Designing a minibinder for a Deinococcus Pleckstrin homology domain protein

The target is a bacterial Pleckstrin homology domain-containing protein from Deinococcus.

Target sequence: MITLTFGPNTLILDVMGLDRLWSLKSHLELPLSHIQQVRVEEQAAIPWKEGLRAPGTHLPGVLAAGTFYTHGRKVFADIREGQPALVLELHHESYDQLIFQTDDLQADLLRIREALPS

Starting binder sequence: HKEVEKVYEEYLEVYKKMAKVIKKLIKESKKFSEEDKESMRLHLKAQKYGAKTYIKEYRENPEEYYEEYLKLFKLMLKNGKKILKILRKILKNQ

The two are predicted to dock like this:
Amino acid sequence: MITLTFGPNTLILDVMGLDRLWSLKSHLELPLSHIQQVRVEEQAAIPWKEGLRAPGTHLPGVLAAGTFYTHGRKVFADIREGQPALVLELHHESYDQLIFQTDDLQADLLRIREALPS
Amino acid sequence: HKEVEKVYEEYLEVYKKMAKVIKKLIKESKKFSEEDKESMRLHLKAQKYGAKTYIKEYRENPEEYYEEYLKLFKLMLKNGKKILKILRKILKNQ
């Protein structure tokens, strides 16, 4: 589970609970200008058959936590699979994509969209 | 090359140590909720499933993608050691 905090020009993603351990990450911070797109994936999953370079924690159909390399892209995930998740497409970052879940996914989708400069 | 098998065996030893610490935390800790304990159980399942899946895929065609599997297992081992170190600190501090 991720909690979002909005700074003037930044987005802070805090990893909650034991997911900090499983993902080996406690938070991520990025400029809002580095977010190219935000969307909801209704059936969030990491494609394990095609993403064979996954040092993160993955139980297909159940959960994915940590860093994944899939289709030549570096992805950070903190999800329960098969449920809706937020997806951020990034540029100028070490991660190409962040995929995660929050307590109020629709509210956070709107907050991110309102903060984006486009 | 047998280096992938060596790193895999080292990972299994770290996994066994992680499992022991996690099982002790689940049984003895009063600080963790049932949700936290379930997260620990799922993590163990995920680590074991991932290792079994990757070693099986490697063994089916060890010449293909050898360097990628070696890198993957080395990263899994490195991450497992970090997690084990943290888990041991948590156990020590309760």

All structures and effects on binding below are computed predictions, best read as plausible estimates and not as measurements.

1. What happens when binder alanine 46, in the second helix, changes to glycine? Result: Predicted binding is improved, and this variant becomes the parent sequence. Ala46 rests against target Leu59, whereas Gly46 only grazes the strand residues Thr57, His58 and Leu59. Elsewhere, binder His43 gains a hydrogen bond to target Thr57, and binder Ile83 meets target Trp22. Removing the methyl group may let the helix settle more comfortably against the strand.

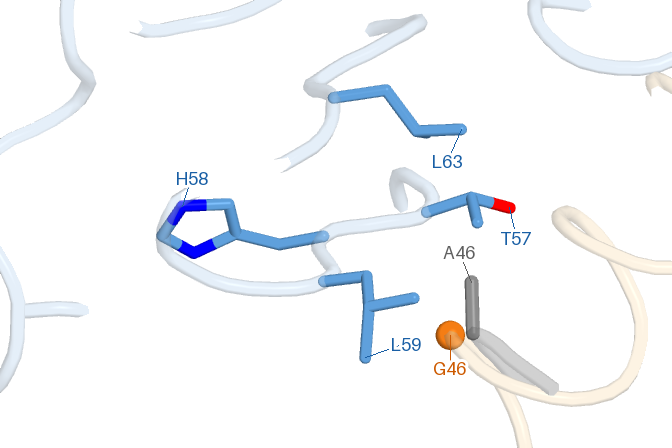
Binder alanine 46 to glycine, with the old side chain in gray, the new residue in orange and target Thr57, His58, Leu59 and Leu63 in blue. Each close-up shows one of several predicted models, with close polar atoms joined by dashes; the text counts only contacts that most of the models share.

2. How does the binder fare with methionine 40 to alanine, tyrosine 54 to phenylalanine, glutamate 68 to methionine and leucine 75 to valine? Result: The modelled interaction gets much weaker, so the parent sequence stays. In the second helix, Ala40 keeps target Trp22 but loses Leu18, and the ring at 54 moves from target Trp48 to Arg53. In the third, Met68 also lies against Arg53, while Val75 retains target Pro55. Lost hydrophobic cover at 40 may contribute, but no change is isolated.

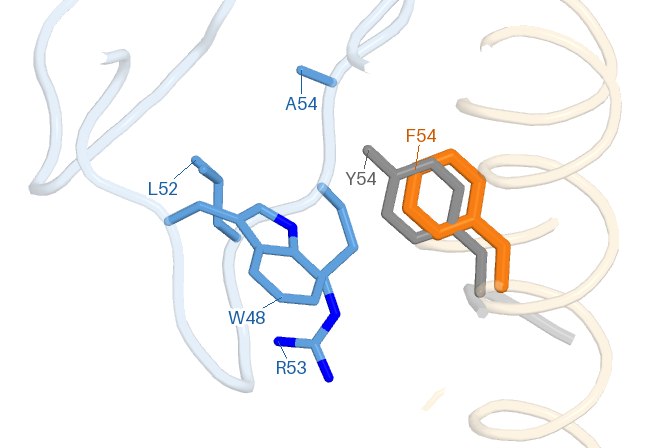
Binder tyrosine 54 to phenylalanine, with target Trp48, Leu52, Arg53 and Ala54.

3. What follows from changing binder glutamine 47 to phenylalanine, glycine 50 to serine, glutamate 57 to aspartate and leucine 75 to glutamate? Result: The set is predicted to stabilize the complex, and all four changes enter the parent sequence. Phe47 trades a hydrogen bond to target Thr57 for packing against Trp22 and Thr57, and Ser50 gains a hydrogen bond to the backbone of target His58. Position 57 still has no lasting contact, and 75 stays on target Pro55. Binder His43 switches its hydrogen bond to target Trp22. Aromatic packing around that tryptophan is a plausible benefit, though the credit belongs to the group.

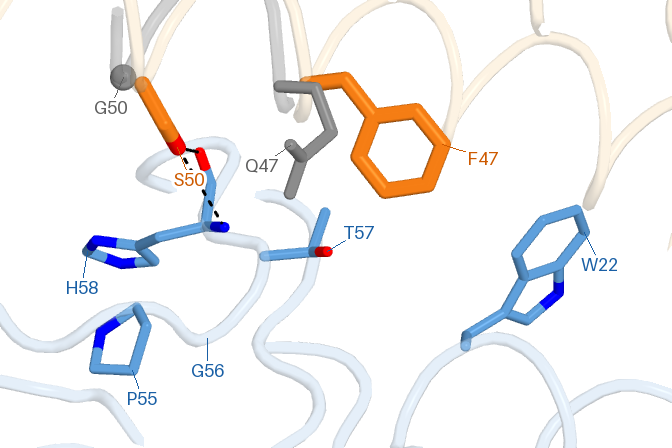
Binder glutamine 47 to phenylalanine and glycine 50 to serine, with target Trp22, Pro55, Gly56, Thr57 and His58.

4. What is the effect of binder serine 39 to glutamate, in the second helix? Result: Predicted binding is reduced, and the change is dropped. Ser39 hydrogen-bonds to target Trp22. Glu39 instead forms a salt bridge with target Arg80 but also comes close to the negatively charged target Asp19. Repulsion and the lost hydrogen bond probably outweigh the new ion pair.

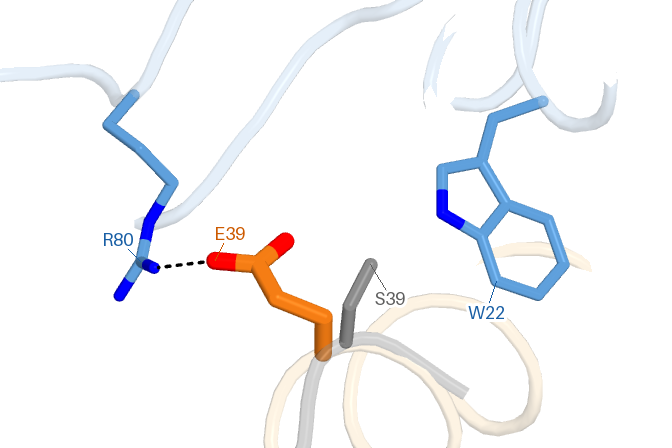
Binder serine 39 to glutamate, with target Trp22 and Arg80.

5. What if the binder takes isoleucine 22 to phenylalanine, histidine 43 to isoleucine, glycine 46 to histidine and tyrosine 49 to serine? Result: These changes are predicted to destabilize the complex greatly and are not kept. In the parent sequence, first-helix Ile22 and second-helix His43 both touch target Trp22, while Tyr49 covers target Leu59 and Pro60. The variant cannot be placed reliably, so crowding at 46 and loss of the His43 hydrogen bond are only possible explanations.

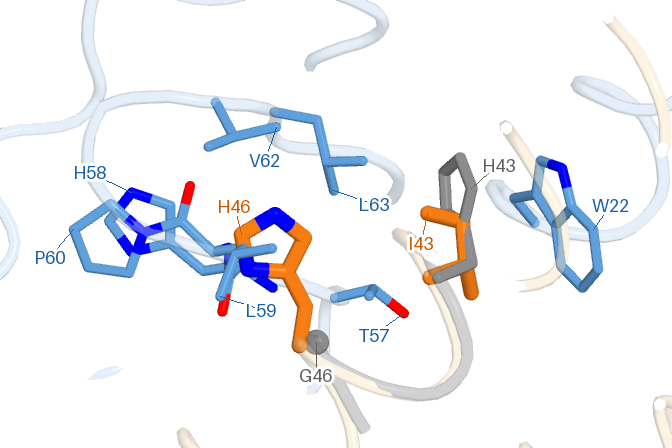
Binder histidine 43 to isoleucine and glycine 46 to histidine, laid onto the earlier design's pose, with target Trp22, Thr57, His58, Leu59 and Leu63.

6. How do binder phenylalanine 47 to valine, leucine 72 to methionine, glutamate 75 to methionine and methionine 76 to phenylalanine act together? Result: The modelled interaction gets weaker, and the parent sequence stands. Val47 touches target Thr57 but no longer Trp22. In the third helix, Met72 keeps target Arg53 while losing Ala54 and Pro55, Met75 stays on Pro55, and Phe76 finds no regular partner. Thinner packing on both the tryptophan and the loop may explain the decline.

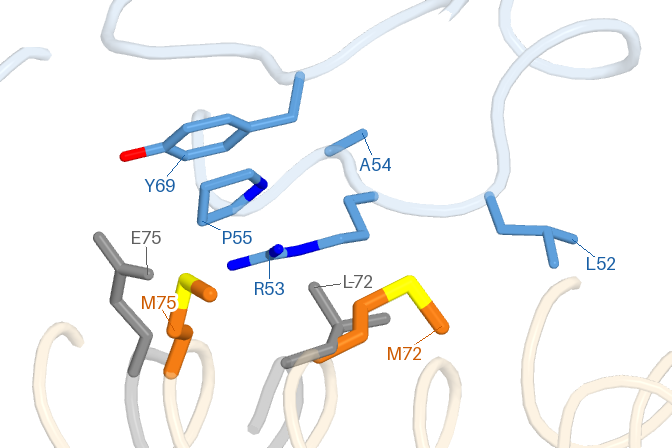
Binder leucine 72 to methionine and glutamate 75 to methionine, with target Leu52, Arg53, Ala54, Pro55 and Tyr69.

7. What comes of binder isoleucine 22 to tyrosine, leucine 42 to valine, glutamate 75 to isoleucine and isoleucine 83 to phenylalanine? Result: Predicted binding is sharply reduced, and none is retained. In the parent sequence, Leu42 lies against target Val62 and Leu63, and Ile83 against target Leu21 and Leu24. Valine might fall short of the first patch and phenylalanine overfill the second, but the variant has no dependable pose in which to check.

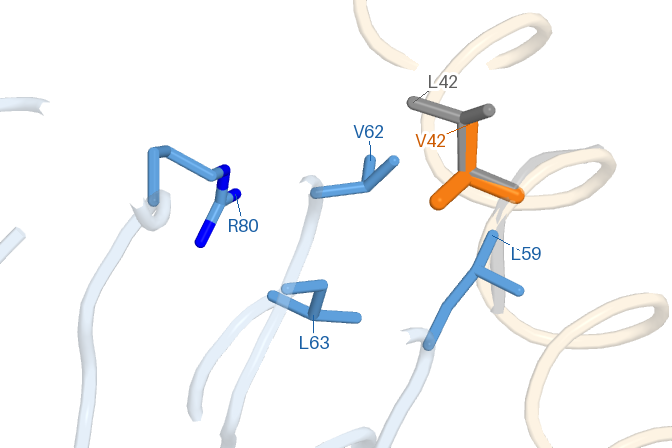
Binder leucine 42 to valine, with target Leu59, Val62, Leu63 and Arg80.

8. What happens with binder aspartate 36 to tryptophan, serine 39 to leucine, leucine 42 to isoleucine and asparagine 79 to valine? Result: The complex is predicted to be strongly destabilized, so the parent sequence is kept. There, Asp36 touches target Leu18, Asn79 touches target Leu24, and Ser39 makes a hydrogen bond that a leucine side chain cannot. The variant's placement is too uncertain to assign a cause. Adding hydrophobic residues opposite a hydrophobic surface is evidently not enough.

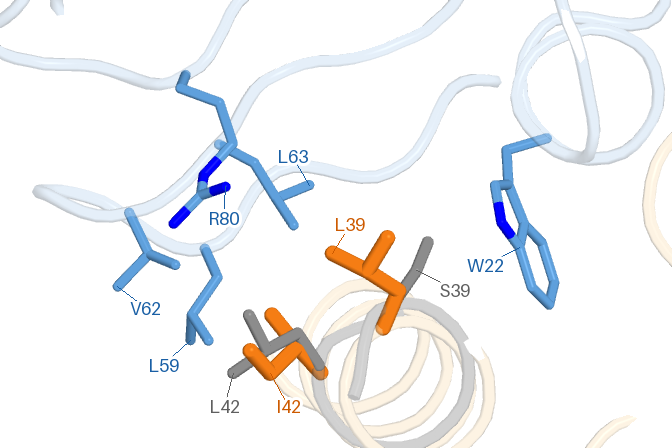
Binder leucine 42 to isoleucine and serine 39 to leucine, with target Trp22, Leu59, Val62, Leu63 and Arg80.

9. What does binder lysine 45 to isoleucine do in the second helix? Result: Predicted binding is essentially unchanged, and Lys45 stays. The lysine only brushes target Leu59, while isoleucine packs against it. The added contact may be worth little because binder Tyr49 already covers that leucine.

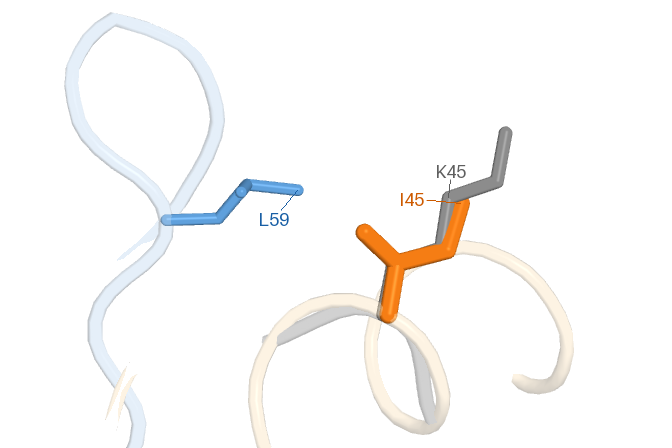
Binder lysine 45 to isoleucine, with target Leu59.

10. How does the binder respond to methionine 40 to valine, histidine 43 to methionine, glycine 46 to tryptophan and asparagine 79 to threonine? Result: The modelled interaction gets far weaker, and the set is discarded. Trp46 reaches target Ile46, Trp48, Leu59, Val62 and Phe68, but the binder shifts. The hydrogen bonds from binder positions 43 and 50 disappear, Val40 loses target Leu18, and Thr79 scarcely reaches target Leu24. The large ring may lever the helix out of place, gaining contacts at the expense of better ones.

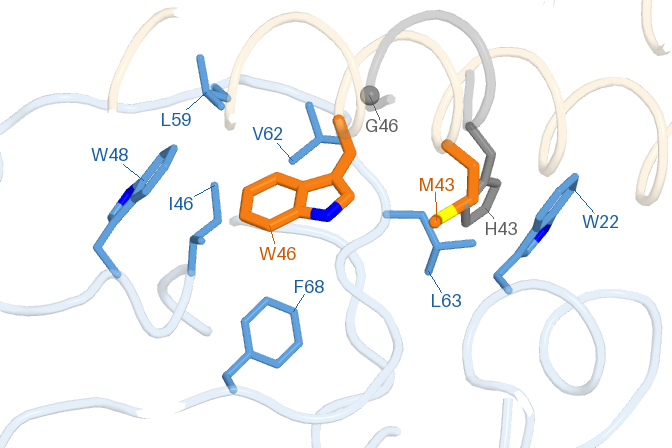
Binder glycine 46 to tryptophan and histidine 43 to methionine, with target Trp22, Ile46, Trp48, Leu59, Val62, Leu63 and Phe68.

11. What follows from binder histidine 43 to glycine, tyrosine 49 to alanine, leucine 72 to methionine and isoleucine 83 to valine? Result: Predicted binding is reduced, leaving the parent sequence in place. Gly43 gives up the hydrogen bond and most of the contact with target Trp22 and Leu63. Ala49 loses target Pro60 and only skims Leu59, and Met72 again holds just target Arg53. Val83 preserves its contacts. Removing two rings from the interface probably leaves it underfilled.

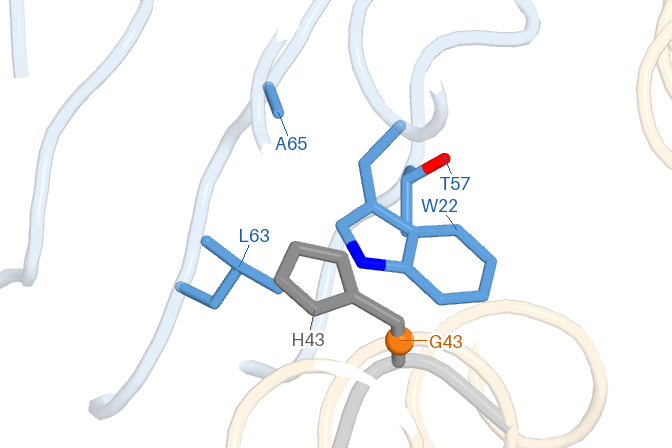
Binder histidine 43 to glycine, with target Trp22, Thr57, Leu63 and Ala65.

12. What is the effect of binder histidine 43 to leucine alone? Result: The change is predicted to destabilize the complex severely, and His43 stays. Histidine both hydrogen-bonds to target Trp22 and fits against Trp22 and Leu63, whereas the leucine variant has no trustworthy pose. This site appears to need a flat ring that can hydrogen-bond, consistent with the losses in the mixed rounds that put isoleucine, methionine or glycine here.

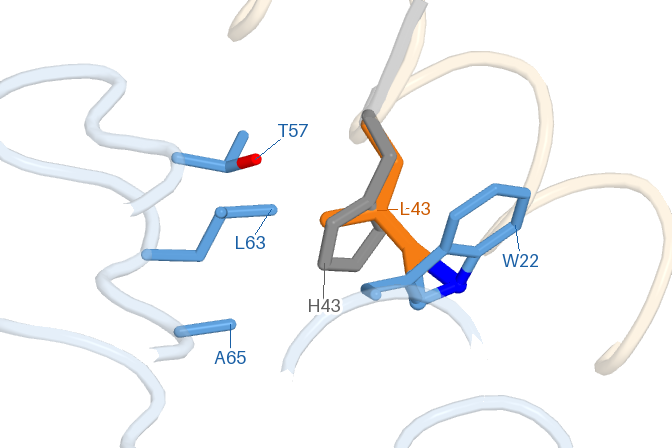
Binder histidine 43 to leucine, with target Trp22, Thr57, Leu63 and Ala65.

13. What if the binder takes phenylalanine 47 to tyrosine, tyrosine 54 to phenylalanine, glutamate 68 to aspartate and glutamate 75 to tyrosine? Result: Predicted binding is greatly reduced, and nothing carries forward. Tyr47 keeps its packing and adds a hydrogen bond to target Thr57. Phe54 loses a hydrogen bond to the backbone of target Ala54 but touches Arg53 and Pro55. Asp68 meets target Leu52, and Tyr75 moves from target Pro55 to Ala54. These contacts do not explain so large a loss.

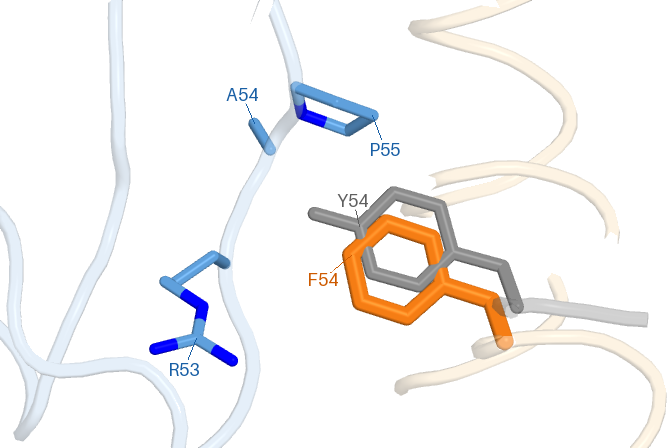
Binder tyrosine 54 to phenylalanine, with target Arg53, Ala54 and Pro55.

14. What happens on changing binder serine 50 to glycine? Result: The modelled interaction is about as strong as before, and Ser50 is retained. Glycine loses the hydrogen bond to the backbone of target His58, so that bond seems to add little, perhaps because it merely replaces one to water. The gain in round 3 therefore more likely comes from the other changes.

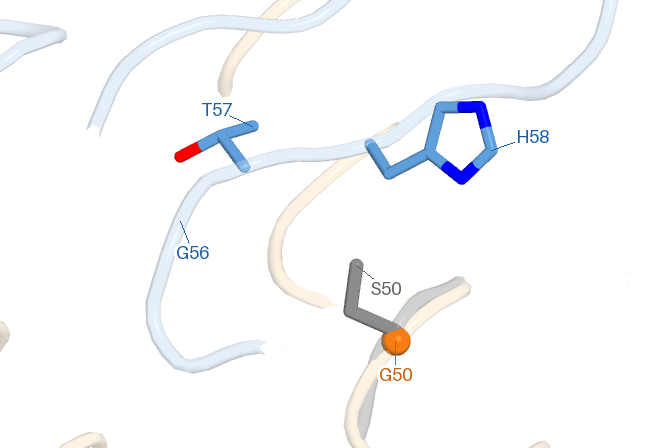
Binder serine 50 to glycine, with target Gly56, Thr57 and His58.

15. How does the binder fare with leucine 42 to arginine, lysine 45 to arginine, tyrosine 49 to histidine and isoleucine 86 to phenylalanine? Result: The combination is predicted to destabilize the complex and is set aside. Arg42 keeps target Val62, loses Leu63 and brings its positive charge near target Arg80. The other changed positions keep their partners, making repulsion and poorer packing at 42 the likeliest cause, though it is not tested alone.

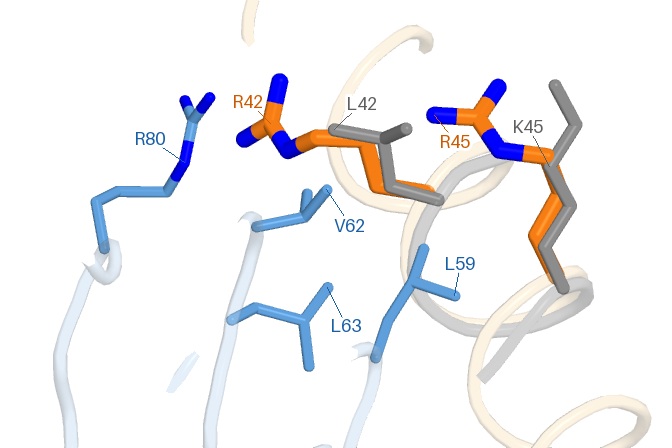
Binder leucine 42 to arginine and lysine 45 to arginine, with target Leu59, Val62, Leu63 and Arg80.

16. What does binder tyrosine 54 to phenylalanine do by itself? Result: The modelled interaction gets much stronger, and Phe54 joins the parent sequence. Tyr54 leans on target Arg53 and hydrogen-bonds to the backbone of Ala54. Phe54 instead packs directly against target Ala54, as binder Met76 now does too. Removing the hydroxyl may allow a snugger nonpolar fit around this loop. The losses in rounds 2 and 13 then probably reflect the surrounding changes, which can mask a useful one.

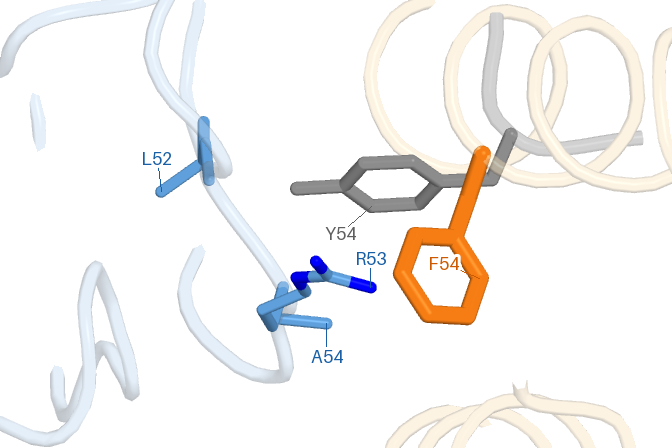
Binder tyrosine 54 to phenylalanine, with target Leu52, Arg53 and Ala54.

17. What comes of binder tyrosine 69 to leucine, in the third helix? Result: Predicted binding is steeply reduced, so the tyrosine stays. It has no persistent target contact in the parent sequence, whereas Leu69 touches target Arg53 and the target's own Tyr69. However, binder Leu72 and Met76 lose target Ala54, and binder Tyr49 loses target Leu59. The tyrosine may support the helix arrangement that those contacts need.

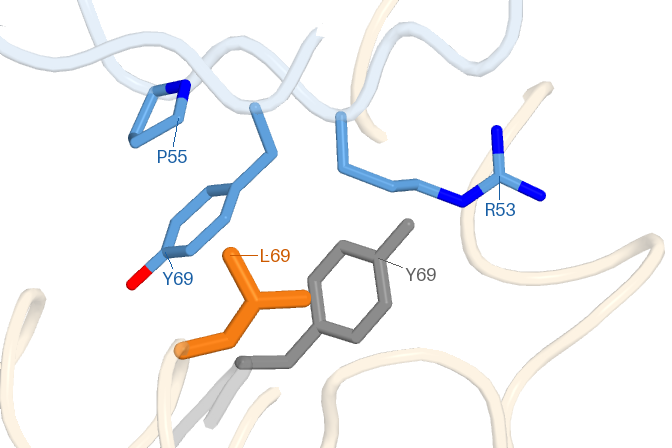
Binder tyrosine 69 to leucine, with the old binder laid onto the new pose, beside target Arg53, Pro55 and Tyr69.

18. What is the effect of tyrosine 65 to glutamine, in a binder loop? Result: The change is predicted to destabilize the complex greatly and is not adopted. Tyr65 makes no sustained target contact, while Gln65 hydrogen-bonds to target Arg53. Some packing is gained elsewhere, but binder Met76 loses target Ala54. The contacts hardly account for the size of the loss, and the ring may instead matter to the binder's own shape.

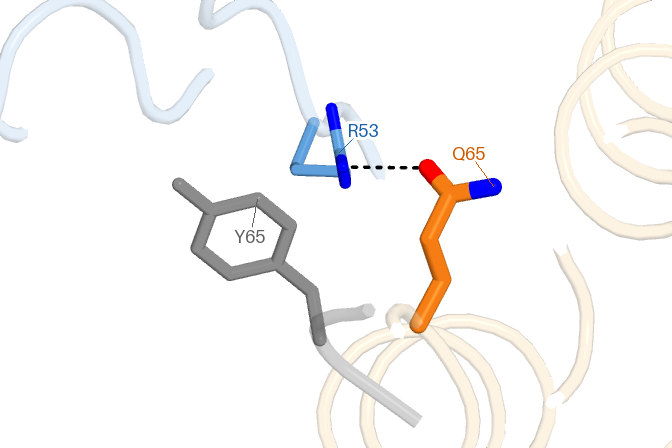
Binder tyrosine 65 to glutamine, with target Arg53.

The best design is that of round 16, with predicted binding much improved over the start. It carries alanine 46 to glycine, glutamine 47 to phenylalanine, glycine 50 to serine, tyrosine 54 to phenylalanine, glutamate 57 to aspartate and leucine 75 to glutamate.

Final binder sequence: HKEVEKVYEEYLEVYKKMAKVIKKLIKESKKFSEEDKESMRLHLKGFKYSAKTFIKDYRENPEEYYEEYLKLFKEMLKNGKKILKILRKILKNQ

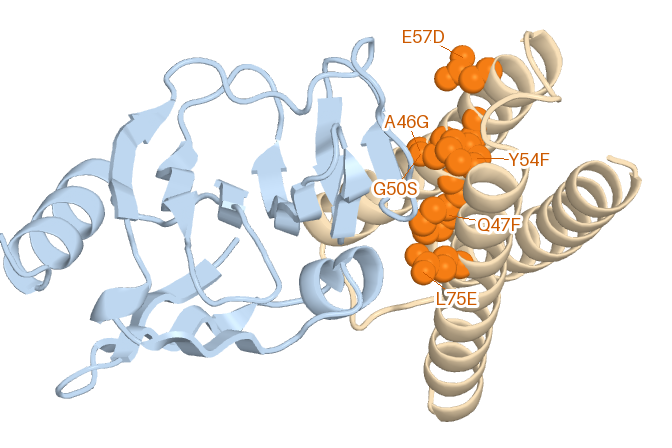
The whole final complex, with the target in pale blue, the binder in pale orange and side chains that differ from the start as orange spheres.

The predictions favor a mostly hydrophobic face on the binder's second and third helices, with a few well-placed polar groups. Around target Trp22, they favor hydrogen bonds from a small Ser39 and from His43, with packing from Met40 and Phe47. Opposite the target strand from Thr57 to Leu59, they favor glycine at 46, with Tyr49 covering Leu59. At target Ala54 and Pro55, they favor nonpolar packing from Phe54, Leu72 and Met76. Binder Leu42 covers target Val62, while aliphatic Ile83, Ile86 and Leu87 gather around target Leu21. Of these binder positions, only 39, 43, 46 and 54 are tested singly, so the rest are less certain. Positions 45 and 50 tolerate the single changes tried.

The predictions disfavor bulk at binder position 46, an aliphatic replacement for His43, a negative charge at 39 near target Asp19 and, more tentatively, a positive charge at 42 near target Arg80. They also favor keeping binder Tyr65 and Tyr69, even though the replacements tried make new target contacts.